The starting design is a 119-residue nanobody set against a nucleotidyltransferase domain-containing protein from Eisenbergiella tayi, possibly just one domain of it.

Target: MQELLLTDEIVDRIKVEAIDLVKDIMGVNLVQVILYGSCARGDFTDDSDIDIALLINCDRMEAKKYEDGLASAATELAMKYFAIVNFVSPL

Starting nanobody: QVQLQESGGGLVQAGGSLRLSCAASGSTSSIYAMGWYRQAPGKLRELVAAIAAGGPTAYADSVKGRFTISRDNAKNTVYLQMNSLKAEDTAVYYCNALLIEGGRRVAYWGQGTQVTVSS

Structure prediction before any mutation:
């Protein structure tokens, strides 16, 4: 059994890798990747989710085309870092 | 507590196929992801394939199109179908499972199974 330790370094690595993964998925429709929630505030705990907002340059119909790819990216990051990663598009 | 048991490793010629199994037993209801890692001598352990409880999968670039991860929920078993095997796939393959246990994220690992691909 291995307990996960969530640190600022791990959160930053997840953000950096999420940027690369989401760019490969969304291409020109990705404007910005934004960490938010407890990880952005710095008040996260070892069991906090990693919440990542995607600022996008497309409508909701086109954004739906990326859902499977984003779910796969979240799964990859979860396994690599023993984390729970949520992508959201507020627009 | 969760126990993981890998099976299906062995010696196979390049171009061949193997199917690895990972059976989970114990308190398995809170598993949120399972996956396969591999480690060759002198190299770091790397993620090969993963499957989340909801169904999404992920693969390393080096195995996409050749390997398929799947899950049999009735048997609490995850499979790795490995086709078109290459010498560079030679490694010990480890199953793992990610869980919420007592409000904490934890990982459990299997003991590993050797896969050897001969030219």
């Amino acid at each position: 059994m291995q307990e996960l330790l969530l640190t600022d370094e791990i959160v930053d690595r997840i953000k950096v890798e999420a940027i690369d993964l989401v760019k490969d998925i969304m291409g020109v429709n990705l404007v910005q990747v934004i960490l938010y929630g407890s990880c952005a505030r710095g008040d996260f705990t070892d069991d906090s989710d990693i919440d990542i907002a995607l600022l996008i340059n497309c409508d909701r119909m086109e954004a739906k085309k990326y859902e499977d790819g984003l779910a796969s990216a979240a799964t990859e990051l979860a396994m690599k870092y023993f984390a729970i990663v949520n992508f959201v598009s507020p627009l | 507590q969760v126990q993981l048991q890998e099976s299906g490793g062995g010696l196979v010629q390049a171009g061949g196929s193997l199917r690895l199994s990972c059976a989970a037993s114990g308190s398995t209801s809170s598993i949120y992801a399972m996956g396969w890692y591999r480690q060759a001598p002198g190299k770091l352990r790397e993620l090969v394939a993963a499957i989340a409880a909801g169904g999404p999968t992920a693969y390393a670039d080096s195995v996409k199109g050749r390997f398929t991860i799947s899950r049999d929920n009735a048997k609490n078993t995850v499979y790795l179908q490995m086709n078109s095997l290459k010498a560079e796939d030679t490694a010990v393959y480890y199953c793992n499972a990610l869980l919420i246990e007592g409000g904490r994220r934890v990982a459990y690992w299997g003991q590993g199974t050797q896969v050897t691909v001969s030219s």

Every structure and outcome here is computed, not measured. Numbering runs sequentially along each chain, without an antibody scheme.

The binder's A33, Y37, L47, A50 and L98 surround the target's M79, near the end of a helix, and Y37 hydrogen-bonds to its backbone. CDR2 lies along that helix from target A71 to E76. CDR3 reaches the target's N-terminus and its loops around D46 and F82. Each mutant is made from the incumbent, the best design so far, and compared with it.

Problem 1. Binder A33 in CDR1 packs on target M79, and E101 in CDR3 grazes target M1. Does A33->Q/E101->I outperform the incumbent?

Solution. No, it is predicted to underperform badly, with no reliable docking. Polar glutamine may fit poorly against methionine, but either substitution could be responsible.

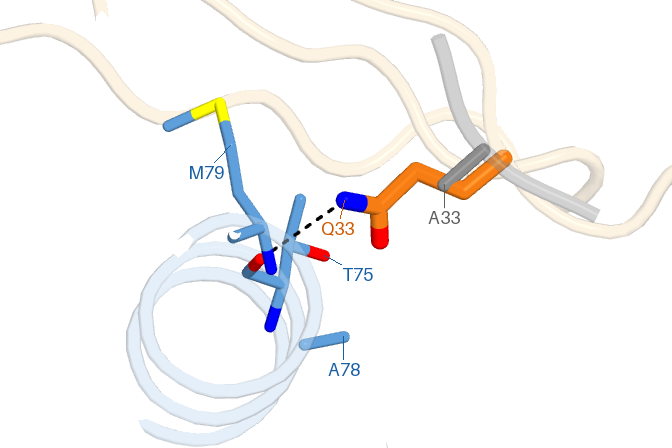
A33->Q beside target T75, A78 and M79, with the old side chain gray, the new one orange and target residues blue. In every panel, a dashed line is a polar contact in that particular model; some don't hold up in repeat predictions, and the text doesn't count them.

Problem 2. Binder I100 in CDR3 brushes target I84. Does I100->V loosen the binder's hold?

Solution. No, the predicted hold is about the same, and the incumbent stays. Valine makes no lasting contact, while binder Y32 gains a hydrogen bond to the backbone of target F82. The missing methyl group apparently contributes little.

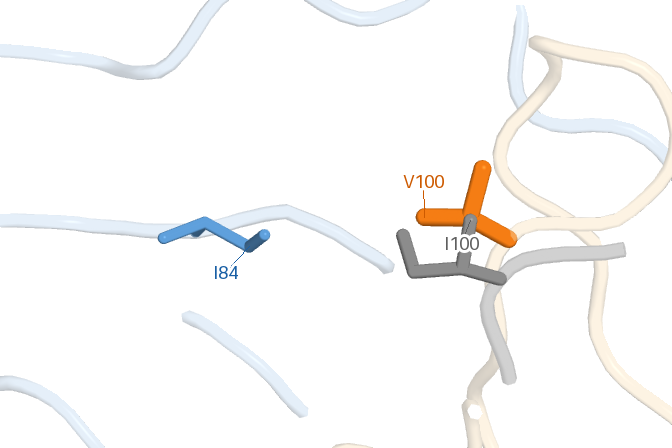
I100->V beside target I84.

Problem 3. Binder Y32 in CDR1 packs on target I84. What is the call on Y32->R: keep, cut or indifferent?

Solution. Keep; predicted binding improves, making this the incumbent. Arginine finds no stable partner. Binder L98 shifts from target M79 to A78, R104 gains packing on target D47, and R105 loses its backbone bond to target L4. Added positive charge may suit this acidic target, though the contacts offer no clear explanation.

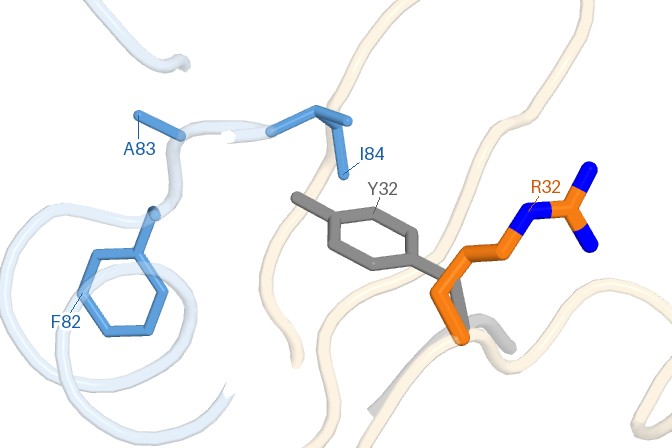
Y32->R near target F82, A83 and I84.

Problem 4. Binder R105 in CDR3 packs on target L4 and A83 and hydrogen-bonds to the backbones of D46 and F82. Does R105->Y improve binding, or is it a liability?

Solution. It is a severe predicted liability, leaving no trustworthy pose. A rigid, neutral ring probably cannot replace a flexible, positive side chain that donates hydrogen bonds to two loops.

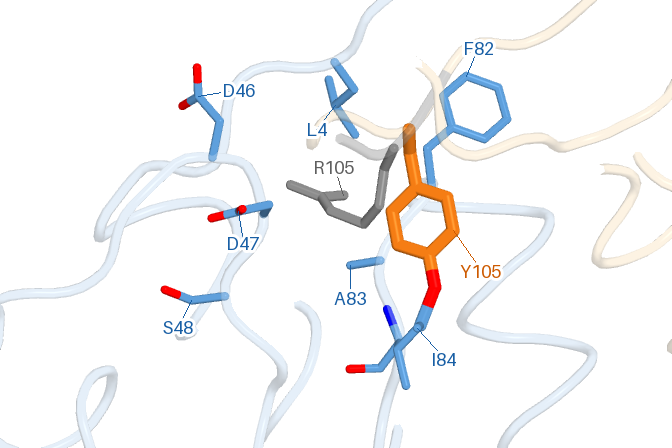
R105->Y among target L4, D46, D47, F82 and A83.

Problem 5. Binder G35 in CDR1 lies just within reach of target M79. Should we expect G35->R to leave binding intact, or change it?

Solution. Expect a change, much for the worse. The model cannot place the mutant with confidence. A long, charged side chain likely crowds the space that M79 occupies.

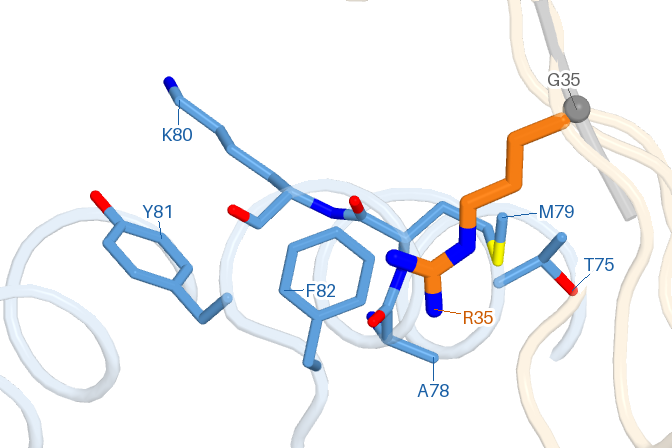
G35->R, overlaid on the incumbent's pose, near target A78, M79 and K80.

Problem 6. Binder P56 in CDR2 rests against target A71. What happens to binding with P56->G?

Solution. Predicted binding deteriorates sharply, and no convincing complex forms. Glycine removes the small nonpolar contact and may leave the loop too flexible.

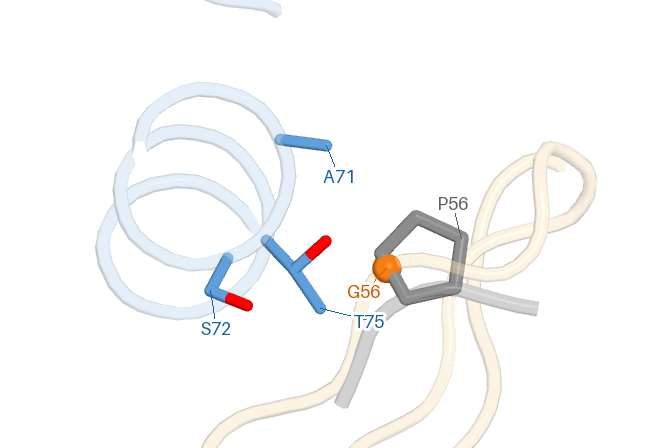
P56->G beside target A71, S72 and T75.

Problem 7. Binder R105 still bridges the target's D46 and F82 backbones and touches L4 and A83. Does R105->G outperform the incumbent?

Solution. No, it falls far behind in the prediction, and its placement is uncertain. Since removing the side chain is also costly, tyrosine's bulk is probably not the whole story: the site seems to need what arginine supplies.

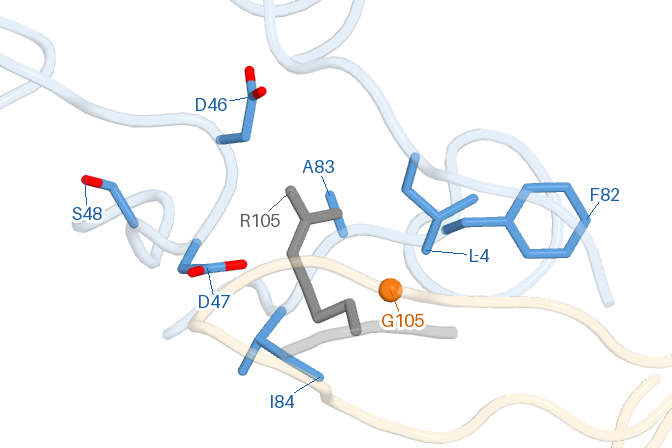
R105->G, overlaid on the incumbent's pose, near target L4, D46 and F82.

Problem 8. Binder P56 touches target A71, while G102 in CDR3 has no regular partner. Does P56->A/G102->R reduce the binder's hold?

Solution. No, the modelled hold becomes firmer, and both substitutions carry forward. Alanine keeps the A71 contact, R102 stays unengaged, and binder Y37 gains packing on target F82. A methyl group appears sufficient at 56, but the credit cannot be divided.

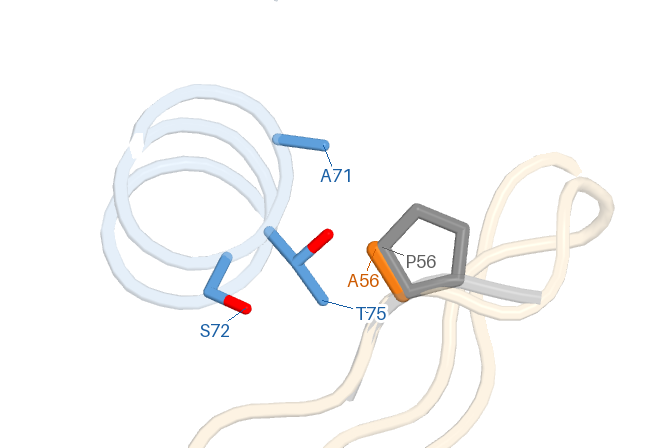
P56->A beside target A71, S72 and T75.

Problem 9. Binder I100 now packs on target I84. Binder R105 contacts target L4, F82 and A83 and bonds to the D46 and F82 backbones. Is I100->V/R105->K a keep, a cut or indifferent?

Solution. Keep; computed binding improves, and the pair joins the incumbent. Valine retains I84. Lysine preserves both hydrogen bonds and trades arginine's packing for packing and a backbone bond with target D47. A long, positive donor seems to be the requirement. The earlier neutrality of I100->V points toward lysine as the cause, though that test used a different background.

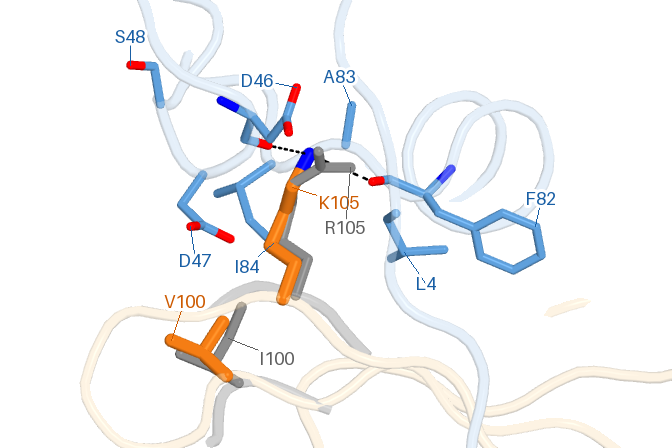
I100->V/R105->K near target D46, D47, F82 and I84.

Problem 10. Binder M34 and G35 in CDR1 each skim target M79. Does M34->I/G35->F help binding, or is it a liability?

Solution. It is a major liability in the model, which finds no dependable arrangement. Phenylalanine, like arginine, may overfill position 35, although this mutant cannot rule out the isoleucine.

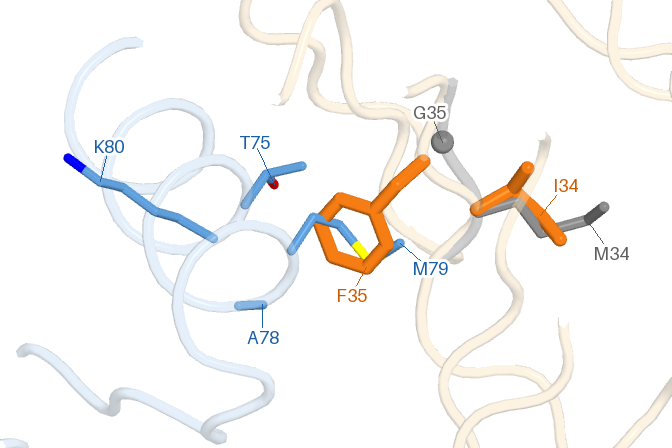
M34->I/G35->F, overlaid on the incumbent's pose, near target T75, A78, M79 and K80.

Problem 11. Binder A107 in CDR3 pairs backbone to backbone with target Q2 and packs on L4 and F82. Should A107->S leave binding intact, or change it?

Solution. It changes predicted binding for the better, and serine is kept. The Q2 and L4 contacts survive, while the F82 contact goes. Binder N96 now meets target F82, and Y37 and L98 regain packing on M79. The benefit may come from this reseating, as the hydroxyl shows no bond to the target.

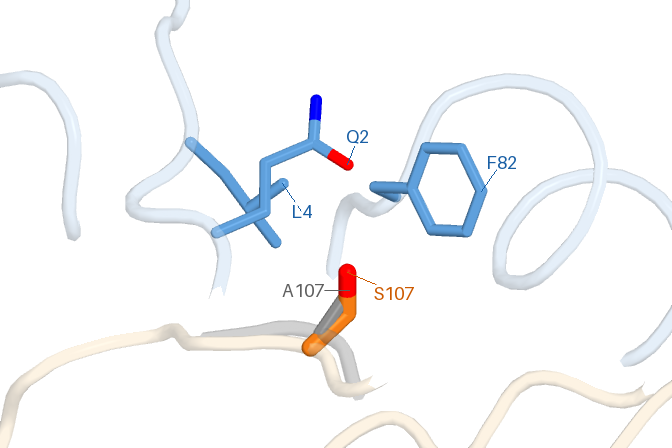
A107->S beside target Q2, L4 and F82.

Problem 12. Binder L99 in CDR3 makes no consistent target contact. What happens to binding with L99->A?

Solution. Predicted binding deteriorates greatly. Alanine is likewise out of contact, yet binder Y37 and L98 lose their packing on target M79, while S107 picks up F82. Leucine probably supports the loop from within, positioning its neighbors.

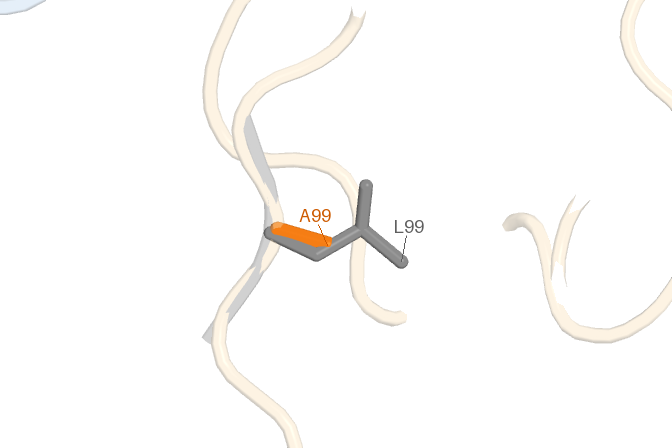
L99->A, with no target residue near enough to draw.

Problem 13. Binder A56 sits against target A71. Does A56->L outperform the incumbent?

Solution. No, it is predicted to do far worse, with no well-defined binding mode. Taken with glycine, proline and alanine, this suggests that the site needs a side chain but has room only for a compact one.

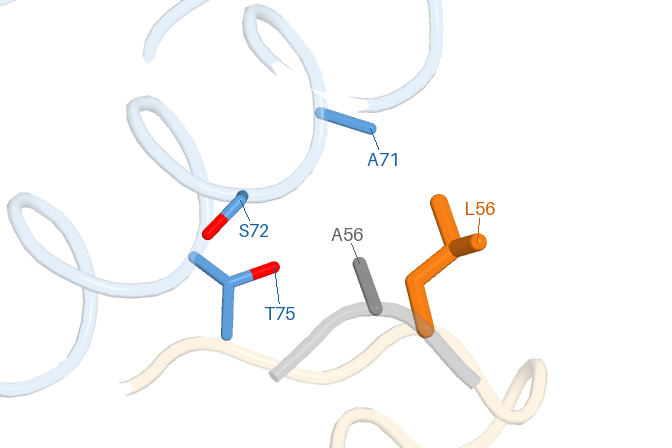
A56->L beside target A71, S72 and T75.

Problem 14. Binder A33 packs on target M79, and V106 in CDR3 on target M1. Does A33->V/V106->K weaken the hold?

Solution. No, the computed hold is essentially unaffected, and neither substitution is adopted. Both residues keep their partners. Binder A58 gains target T75, while L47 loses K80. Both changes seem tolerated, unless their effects cancel.

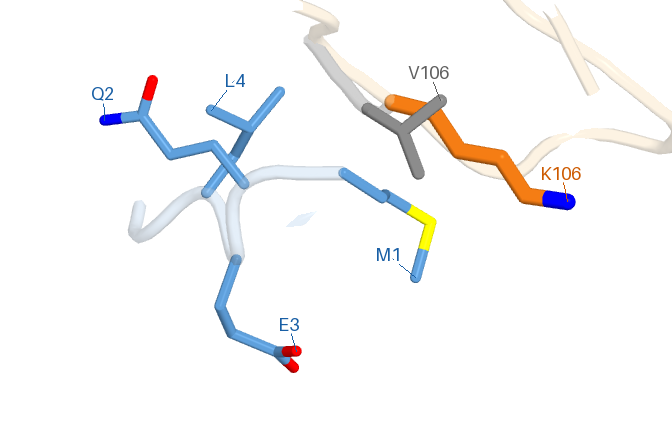
V106->K beside target M1, Q2, E3 and L4.

Problem 15. Binder M34 grazes target M79, and V106 leans on target M1. Keep, cut or indifferent on M34->I/V106->F?

Solution. Keep; predicted binding improves, giving a new incumbent. Each residue touches the same partner as before, so the contacts leave the gain unexplained. The ring may cover M1 better, or isoleucine may steady the fold. Isoleucine's acceptance here makes G35->F the likelier cause of the earlier loss.

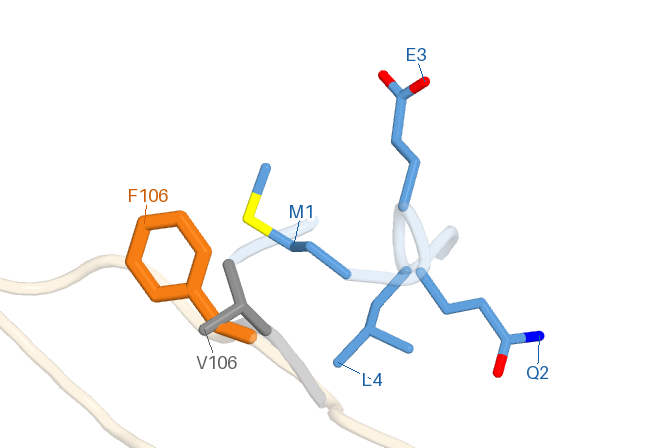
V106->F beside target M1, Q2, E3 and L4.

Problem 16. Binder A33 still packs on target M79. Does A33->L improve binding, or is it a liability?

Solution. It is a predicted liability. Leucine reaches target T75 and A78 as well as M79, binder A58 gains T75, and R104 forms a salt bridge with D47. However, binder L47, A52 and N96 lose target K80, T75 and F82, respectively. A side chain longer than valine may wedge the surfaces apart, which would also fit the glutamine mutant.

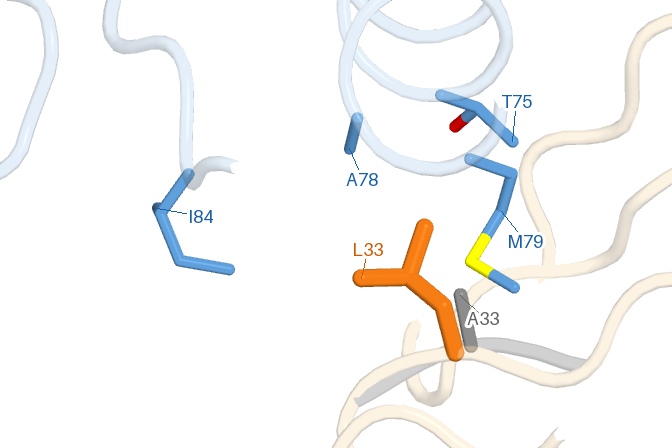
A33->L near target T75, A78, M79 and I84.

Problem 17. Binder A58 in CDR2 packs on target E76, and Y108 in CDR3 on target M1. Should A58->P/Y108->D leave binding intact, or change it?

Solution. It changes predicted binding much for the worse, so the incumbent stands. Proline touches T75 and E76, while aspartate scarcely reaches M1. Binder T57 loses its backbone bond to target S72, and N96 and L98 lose F82 and A78. Binder F106 gains M79 and F82, and A56 gains S72. Proline may distort CDR2, and aspartate covers methionine poorly, but their effects cannot be separated.

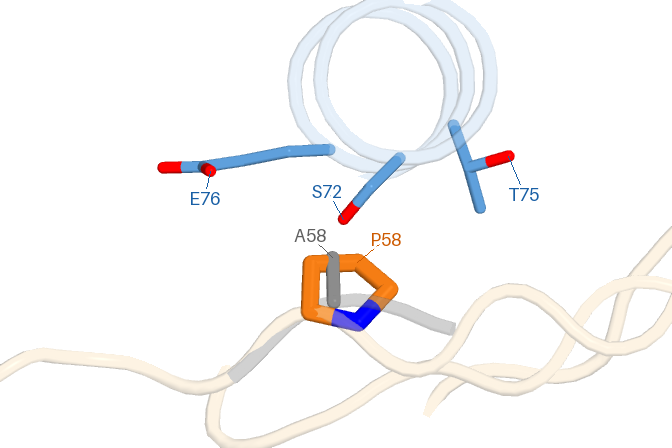
A58->P beside target S72, T75 and E76.

The best design overall comes from Problem 15 and carries Y32->R/M34->I/P56->A/I100->V/G102->R/R105->K/V106->F/A107->S. It is predicted to bind far better than the start, with a confidently modelled interface.

Final nanobody: QVQLQESGGGLVQAGGSLRLSCAASGSTSSIRAIGWYRQAPGKLRELVAAIAAGGATAYADSVKGRFTISRDNAKNTVYLQMNSLKAEDTAVYYCNALLVERGRKFSYWGQGTQVTVSS

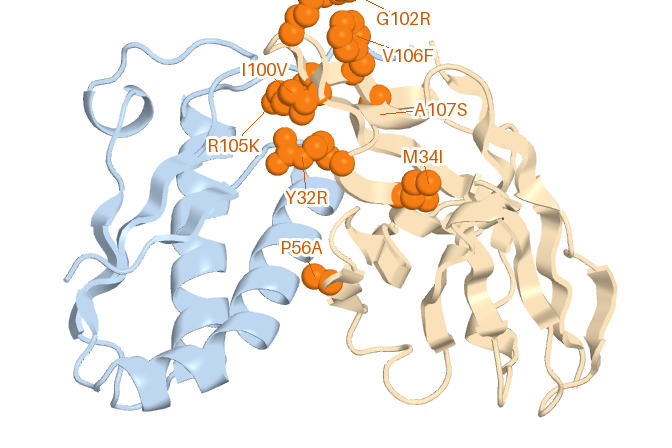
The final complex, with the target pale blue, the binder pale orange and side chains that differ from the start as orange spheres.

The predictions favor a snug, largely nonpolar cradle for target M79 and F82, built from binder A33, Y37, L47, A50, N96, L98 and W109. Position 33 is best kept to alanine or perhaps valine, and 35 to glycine. Along the helix, they favor alanine or proline at 56 against target A71, with T57's backbone bonded to S72.

In CDR3, they favor lysine or arginine at 105 to link the target's D46 and F82 backbones, serine at 107 with its backbone paired to Q2, and aromatic residues at 106 and 108 over M1. Target I84 is covered by V100 and, in the final model, R32.

The changes to avoid are bulk at 33, 35 or 56, glycine at 56, loss of the positive donor at 105, the A58->P/Y108->D pair, and trimming L99, which matters to predicted binding without steadily touching the target.